# Redesigning a nanobody against a Bacillaceae dihydroorotate dehydrogenase

A tyrosine stands out on one strand of this site, close to a pair of aspartates and a neighbouring helix. The target is dihydroorotate dehydrogenase from Bacillaceae, possibly a single domain of it, and the binder is a nanobody. Every structure and binding effect described here is predicted by computation, not measured.

Target sequence: MSSLMIVGADRLGGILDKLSSVGFDDVYHVNGRKGKMVNMEIPEKVSCILVLTDYVNHNLSTVIKKRAKSQSIPIYFAKRSWCSIYTVLKGVSA

Starting binder: DVQLVESGGGLVQPGGSLRLSCAASESHVIILVMAWYRQGPGEQRELVAVIEYSGSTKYADSVKGRFTISRDNAKNMVYLLMSNLRPEDTAVYYCNRGLRDPWGQGTQVTVSS

Predicted structure:
Amino acid sequence: MSSLMIVGADRLGGILDKLSSVGFDDVYHVNGRKGKMVNMEIPEKVSCILVLTDYVNHNLSTVIKKRAKSQSIPIYFAKRSWCSIYTVLKGVSA
Amino acid sequence: DVQLVESGGGLVQPGGSLRLSCAASESHVIILVMAWYRQGPGEQRELVAVIEYSGSTKYADSVKGRFTISRDNAKNMVYLLMSNLRPEDTAVYYCNRGLRDPWGQGTQVTVSS
Repeated sequence: MSSLMIVGADRLGGILDKLSSVGFDDVYHVNGRKGKMVNMEIPEKVSCILVLTDYVNHNLSTVIKKRAKSQSIPIYFAKRSWCSIYTVLKGVSA
Repeated sequence: DVQLVESGGGLVQPGGSLRLSCAASESHVIILVMAWYRQGPGEQRELVAVIEYSGSTKYADSVKGRFTISRDNAKNMVYLLMSNLRPEDTAVYYCNRGLRDPWGQGTQVTVSS
């Protein structure tokens, strides 16, 4: 099961093209701009969460950390660059 | 969960064409890699074509030059245009994201004169 939840940024751009090379089949993207994610739930099929630290609202980051911990879902943090993301995610979906 | 629904199959004569469609139930999930598979009577399911989010494609040798896979990312749709169909293309066609359960019902393609 190789579904990734990405939290942050407005658009993922070329990152989407490259994520299949790390072994993910689909992505749930949560926009990092302001606005509360009132009833945000992490889909049960999500195997891990990636937070884009340079493009995420502090309140949203706090909520997702708390829910990832309560659901025992691995959570990772990276800047919005492929180099940073790959470093964090390599081997995770194996 | 993401549900994939196949449609567009039917009965067609040799040399004919069909266009299959694959729809995903969730509009806010991004499916990175999608593929068409087929299974003939008494056979194993085999890969037909693959398309990545970027539009990059790969095809089984048996269908190269006759089948075209495409996608519309805005509509979360994937298509298979089948041309110059042959009796050996008769099968149930499935779309899937990396051989993952659950599979859809598939759509029957029958090529017969």

Residues are numbered sequentially along each chain, without an antibody numbering scheme. Each round mutates the parent sequence, meaning the best binder so far. At the start, the binder's CDR1 loop lies along the target strand, CDR2 meets the helix, and CDR3 reaches the paired aspartates.

## Round 1: V29M and S54W

Binder V29, in CDR1, packs against target D26 and Y28, while S54, in CDR2, rests on target D17. The double variant is predicted to engage the target far less strongly than the parent sequence does. No reliable pose emerges. Both replacements are larger and may crowd the interface, but their effects cannot be separated.

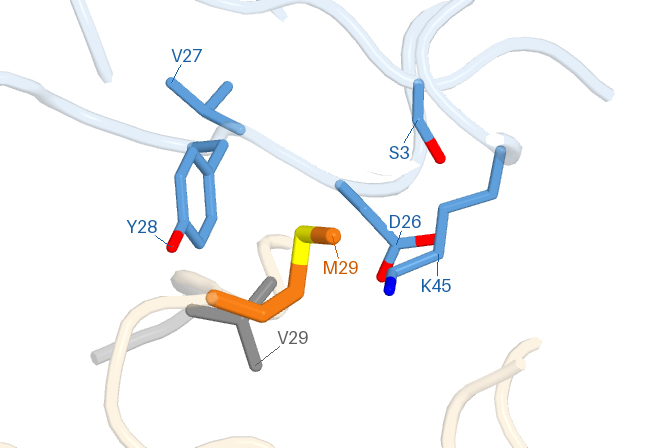
V29M near target D26, V27 and Y28, with the old side chain gray, the new one orange and target residues blue. These views use one predicted model apiece and draw its polar contacts as dashes; the discussion ignores those that don't recur across predictions.

## Round 2: H28S and L32P

In CDR1, H28 only grazes target V27, Y28 and H29. Binder L32 packs against target L19, S20 and F24 through V27, and makes a backbone hydrogen bond to target D25. The modelled interaction loses much of its strength, and the variant cannot be placed with confidence. Proline is smaller than leucine and lacks a backbone NH, changes this parent may be unable to absorb.

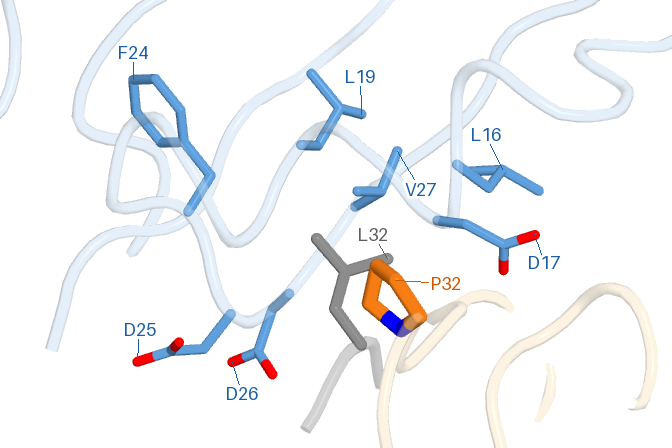
L32P beside target L16, L19, F24, D25 and V27.

## Round 3: H28S

This time binder H28, with its light touch on the target strand, is mutated alone. The computed verdict is essentially unchanged binding, so the parent stays. Serine brushes the same residues, suggesting that the histidine ring contributes little. The loss in round 2 therefore probably stems from L32P, alone or combined with H28S.

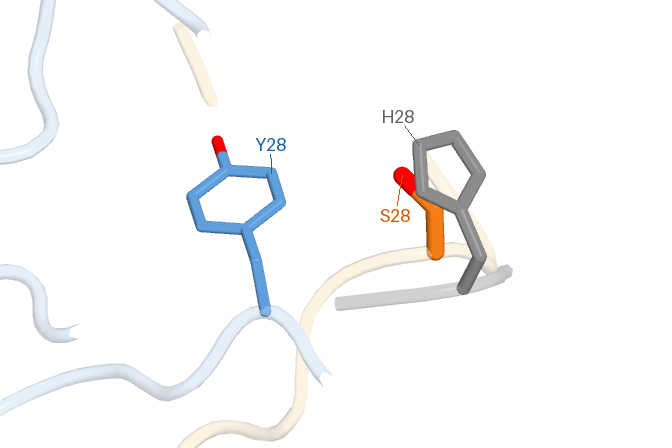
H28S next to target Y28.

## Round 4: I30Y

Binder I30, in CDR1, packs on target L16 and makes a backbone hydrogen bond with target V27. With I30Y, predicted affinity roughly matches the parent's, and the mutation is not kept. Tyrosine preserves both interactions and also reaches target L12 and H29. There seems to be room for a ring, but extra contact brings no evident gain.

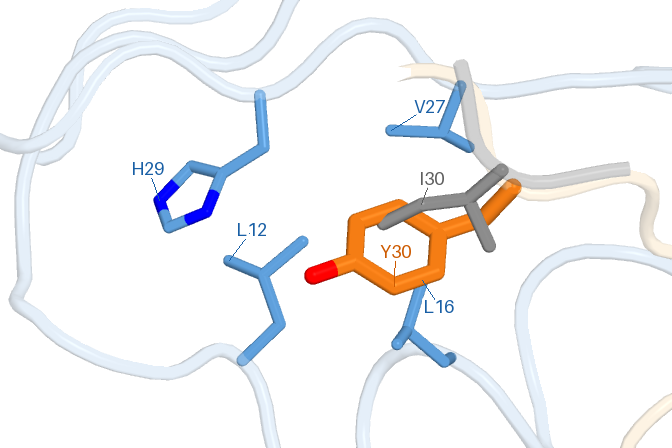
I30Y among target L12, L16, V27 and H29.

## Round 5: I30L and S54Q

Binder I30 touches target L16 and V27, and S54 touches target D17. Once both are mutated, the binder is expected to grip far more loosely than the parent does. The model finds no convincing arrangement. Since position 30 accepts tyrosine, the longer glutamine at 54 is a plausible culprit, although leucine's different branching could also matter.

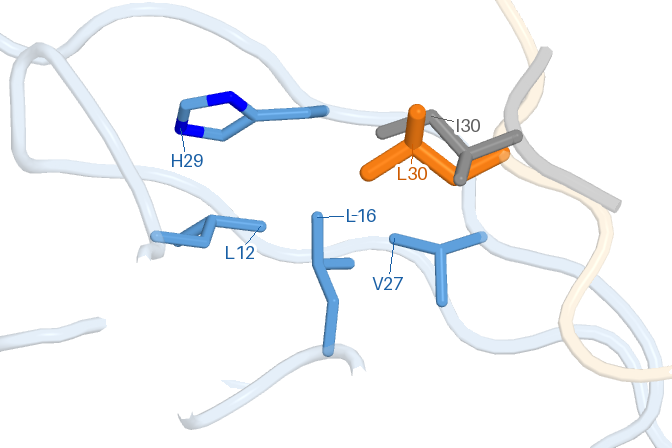
I30L laid onto the earlier design's pose, near target L12, L16 and V27.

## Round 6: R100K

Binder R100, in CDR3, forms a salt bridge with target D25. The lysine variant is predicted to engage the target about as strongly as the parent, which is retained. Lysine makes the same salt bridge, so positive charge appears to matter more than arginine's particular shape.

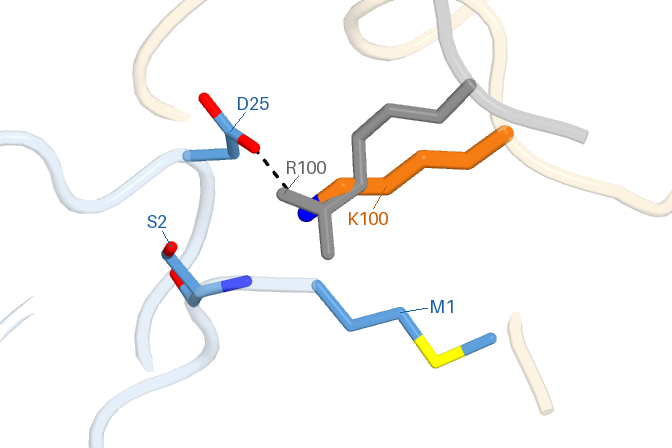
R100K with target M1, S2 and D25.

## Round 7: H28S, E52L and S56P

Binder H28 skims the target strand. In CDR2, E52 lightly touches target S20, and S56 has no lasting contact. The modelled interaction gains strength, and this triple variant becomes the parent sequence.

Binder L52 now packs on target D17, P56 grazes it, and the backbone at Y53 and S54 hydrogen-bonds to it. Binder E26 also gains a hydrogen bond to target Y28. As H28S alone was neutral, the CDR2 mutations are the likelier source. Removing a negative charge near the aspartate and stiffening the loop with proline could each help.

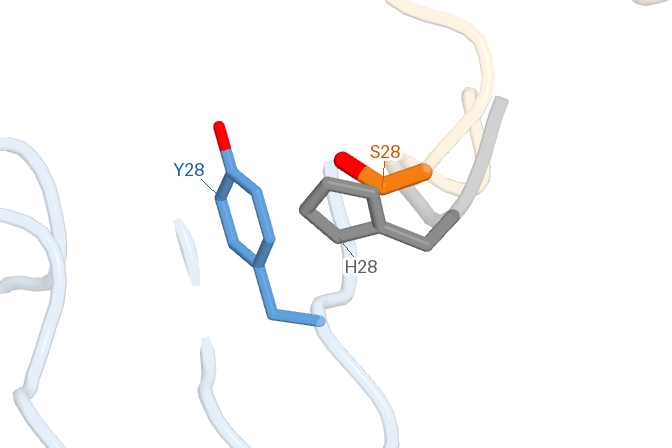
H28S, one of this round's mutations, beside target Y28.

## Round 8: L52Y

The newly installed binder L52 packs on target D17. The computed verdict on L52Y is reduced binding, so leucine stays. Tyrosine makes only glancing contact with the aspartate, perhaps because its rigid ring cannot settle where leucine does.

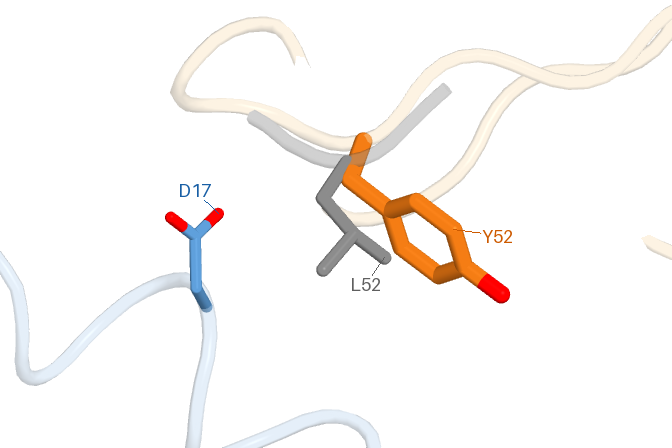
L52Y near target D17.

## Round 9: L32R and R100Y

Binder L32 sits among target L16, L19, S20, F24, D25 and V27, while R100 pairs with target D25. Predicted affinity falls far below the parent's, with no dependable pose. The variant puts a charge into a largely hydrophobic patch and removes one from a salt bridge, and either could be costly.

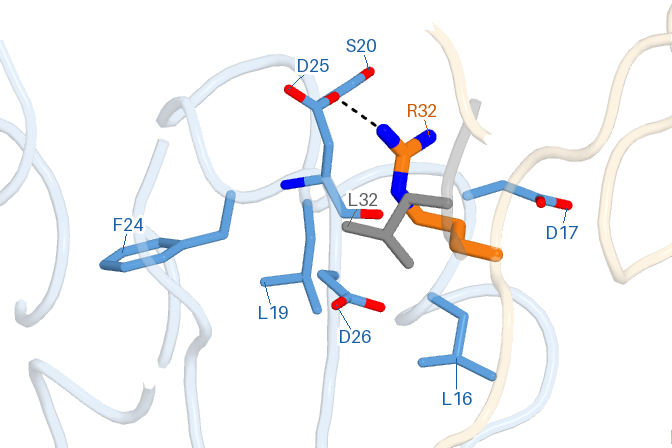
L32R with target L16, L19, S20, F24 and D25.

## Round 10: L32P and M34L

Binder L32 again starts with broad packing and its backbone bond to target D25. Nearby M34 has no steady contact with the target. With both mutations, the binder is expected to grip more tightly, and the variant becomes the parent sequence.

Binder P32 packs on target L16 and V27 without the backbone bond, L34 stays off the interface, and R97 gains packing on target D25. The contacts do not explain the improvement. L32P was part of a severe loss in round 2, so its effect probably depends on M34L, the remodelled CDR2, or both.

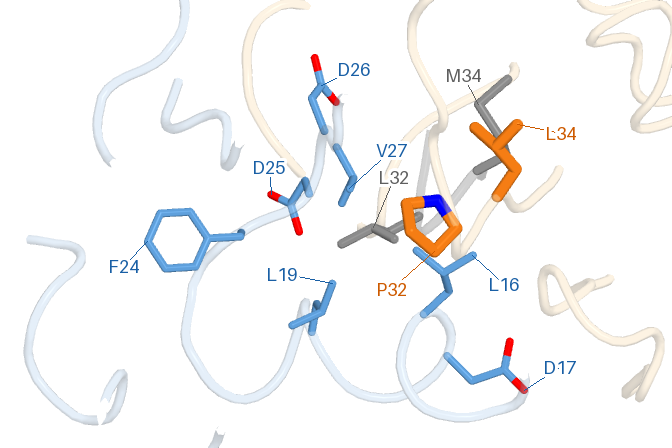
L32P and M34L, with target L16, F24, D25 and V27.

## Round 11: E26I, Y53K and S54R

Binder E26, in CDR1, hydrogen-bonds to target Y28 and forms a salt bridge with target K45. Binder Y53 packs on target L16 and joins S54 in hydrogen-bonding to target D17. The variant is predicted to engage the target far less strongly than the parent, and its placement is uncertain. Positive charges near the aspartate apparently cannot offset losing the glutamate, the ring and the small serine together.

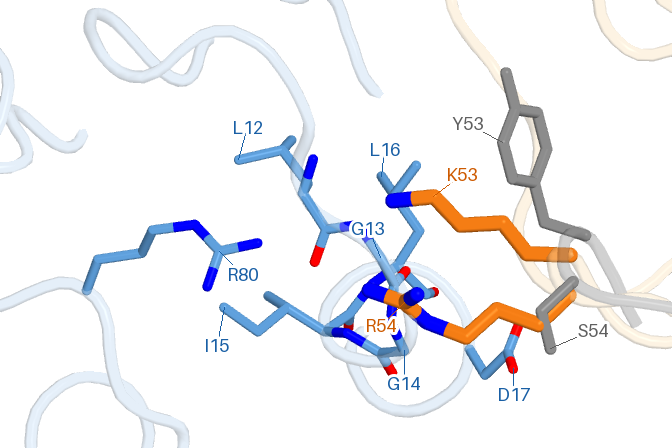
Y53K and S54R laid onto the earlier design's pose, near target L16, D17 and R80.

## Round 12: R100Y

Binder R100 still makes its salt bridge with target D25. The modelled interaction weakens sharply, leaving no trustworthy pose. Because lysine serves here and tyrosine does not, lost charge is the likely cause. This mutation may also have been enough to produce the loss in round 9.

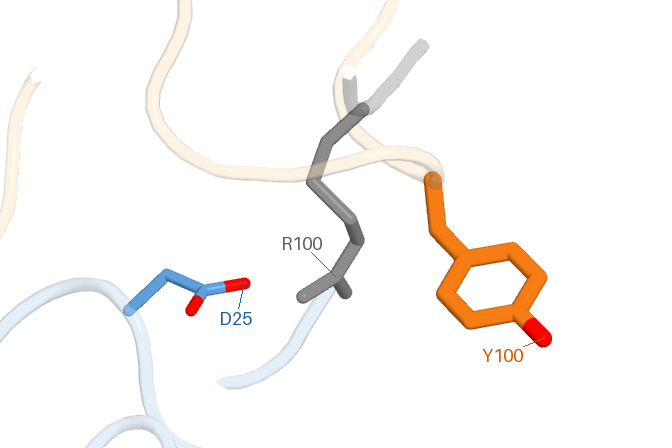
R100Y beside target D25.

## Round 13: P32G, V33M and S54P

Binder P32 packs on target L16 and V27, V33 brushes target D17 and S20, and S54 bonds to target D17 through backbone and side chain. The computed verdict is greatly reduced binding, with no settled pose. Proline at 54 has neither an NH nor a hydroxyl to offer, and glycine may loosen CDR1, but no mutation is isolated.

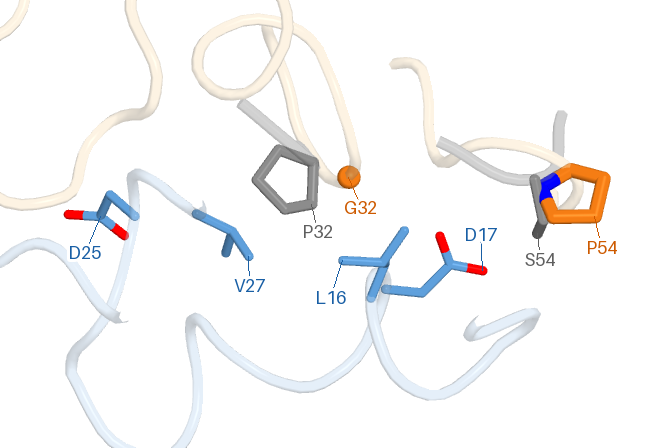
P32G and S54P laid onto the earlier design's pose, with target L16, D17, D25 and V27.

## Round 14: V29Y, I30M and R100Y

Binder V29 rests on target D26 and Y28, I30 on target L16 and V27, and R100 pairs with target D25. Predicted affinity drops far below the parent's, and the complex is poorly defined. R100Y alone causes such a loss, so little can be learned about the CDR1 mutations.

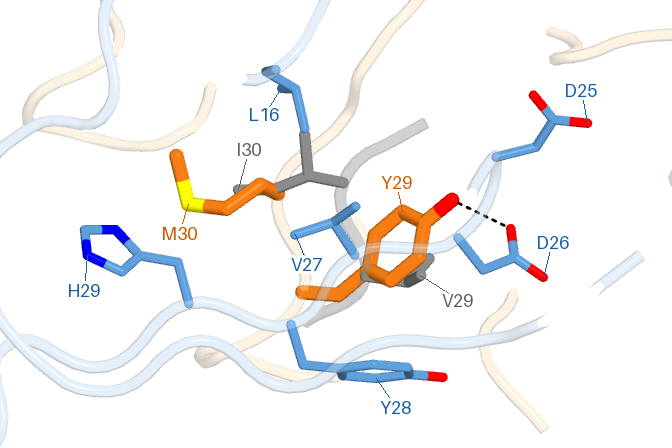
I30M and V29Y near target L16, D26, V27 and Y28.

## Round 15: E26T, I30L and Y53W

Binder E26 links to target Y28 and K45, while I30 and Y53 both pack on target L16. After these mutations, the expected grip is far looser than the parent's, and no clear binding mode appears. Threonine cannot make the salt bridge, and reshaping both partners of target L16 may spoil their fit. The causes remain entangled.

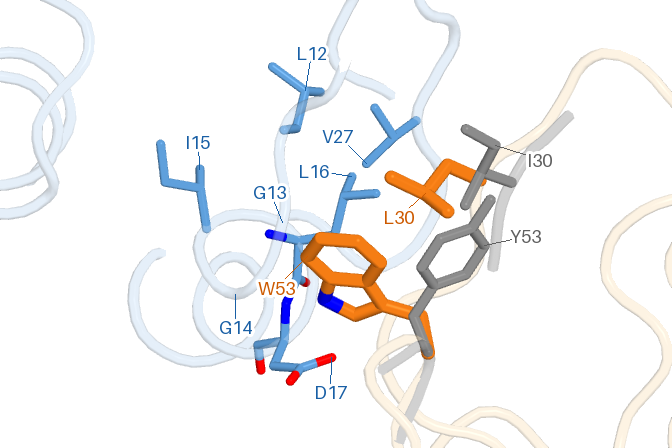
I30L and Y53W laid onto the earlier design's pose, around target L12, L16, D17 and V27.

## Round 16: L99N

Binder L99 lies in CDR3, between R97 and R100, without lasting target contact. The L99N variant is predicted to engage the target more strongly and becomes the parent sequence. Asparagine makes no steady contact either, so contacts offer no explanation. It may favor a loop shape that presents the arginines well.

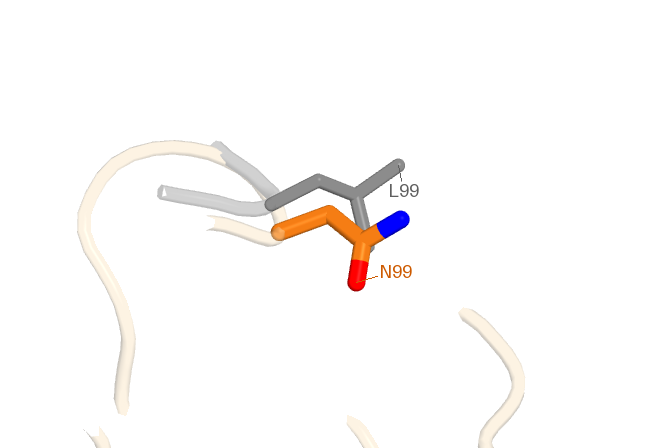
L99N, with no target residue close enough to be drawn.

## Round 17: V29P, P32G and R97H

Binder V29 and P32 both pack against the target strand. R97 rests on target M1 and forms a salt bridge with target D26. The modelled interaction is far weaker than the parent's, with no credible pose. Histidine is shorter than arginine and mostly uncharged, so it probably loses the bridge, though the altered CDR1 backbone could be equally responsible.

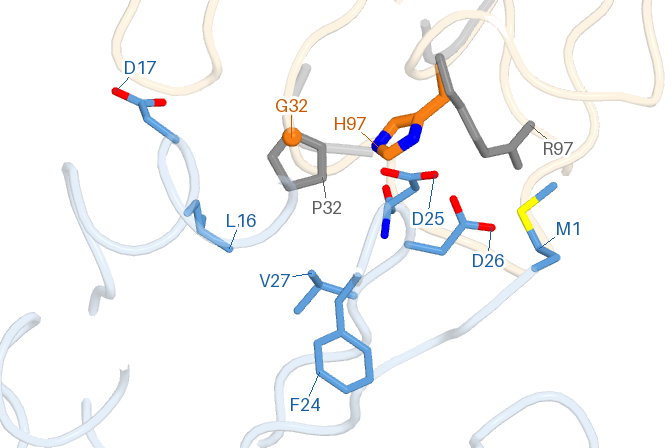
P32G and R97H laid onto the earlier design's pose, near target M1, L16, D25, D26 and V27.

## Round 18: S28T and N99L

Binder S28 just touches target V27 and Y28, and N99 stays clear of the target. The computed verdict is reduced binding, and the parent is kept. Contacts at both positions are unchanged. Undoing the gain of round 16 is the simplest explanation, although threonine is not tested alone.

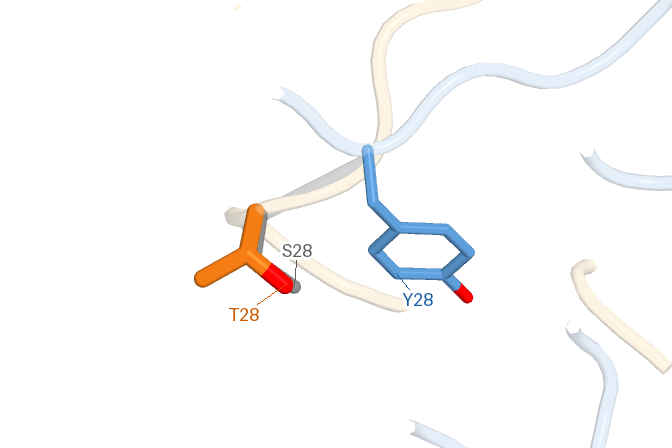
S28T next to target Y28.

## Round 19: S28N, P32F and P102S

Binder S28 grazes the target strand, P32 packs on target L16 and V27, and P102, in CDR3, brushes target M1. Predicted affinity is far lower than the parent's, and the pose is unresolved. Phenylalanine may be too bulky, or losing both prolines may loosen the loops.

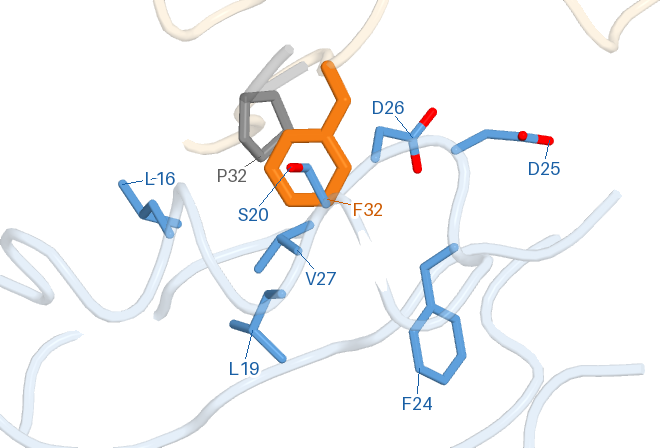
P32F among target L16, L19, F24 and V27.

## What the target asks of a binder

The best design comes from round 16 and carries H28S, L32P, M34L, E52L, S56P and L99N. Its interface is modelled with confidence, and its predicted binding is far stronger than the starting binder's.

Final binder: DVQLVESGGGLVQPGGSLRLSCAASESSVIIPVLAWYRQGPGEQRELVAVILYSGPTKYADSVKGRFTISRDNAKNMVYLLMSNLRPEDTAVYYCNRGNRDPWGQGTQVTVSS

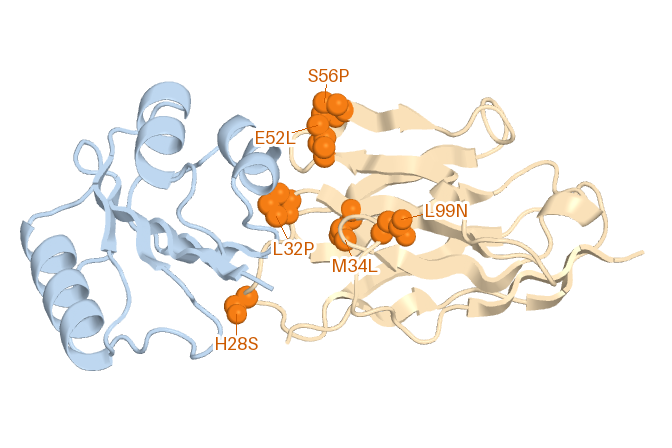
The final complex, with the target pale blue, the binder pale orange and side chains that differ from the start as orange spheres.

The predictions favor matching the target's charges. Binder position 100 needs arginine or lysine opposite target D25, the clearest single requirement. R97 pairs with target D26, and E26 with target K45 and Y28, although neither binder residue is tested alone.

In CDR1, the predictions favor nonpolar packing: V29 on target D26 and Y28, and I30 and P32 on target L16 and V27. Position 30 also supplies a backbone hydrogen bond and tolerates tyrosine. Proline at 32 is favored only in the later setting, alongside L34.

In CDR2, the favored arrangement surrounds target D17 with packing from L52 and hydrogen bonds from Y53 and S54, with P56 nearby. Away from the contacts, asparagine is preferred to leucine at binder position 99.

The predictions argue against tyrosine at binder positions 52 and 100. They also counsel caution over replacing V29 or S54, or putting glycine, arginine or phenylalanine at 32: every such variant fares much worse, though always with other mutations present.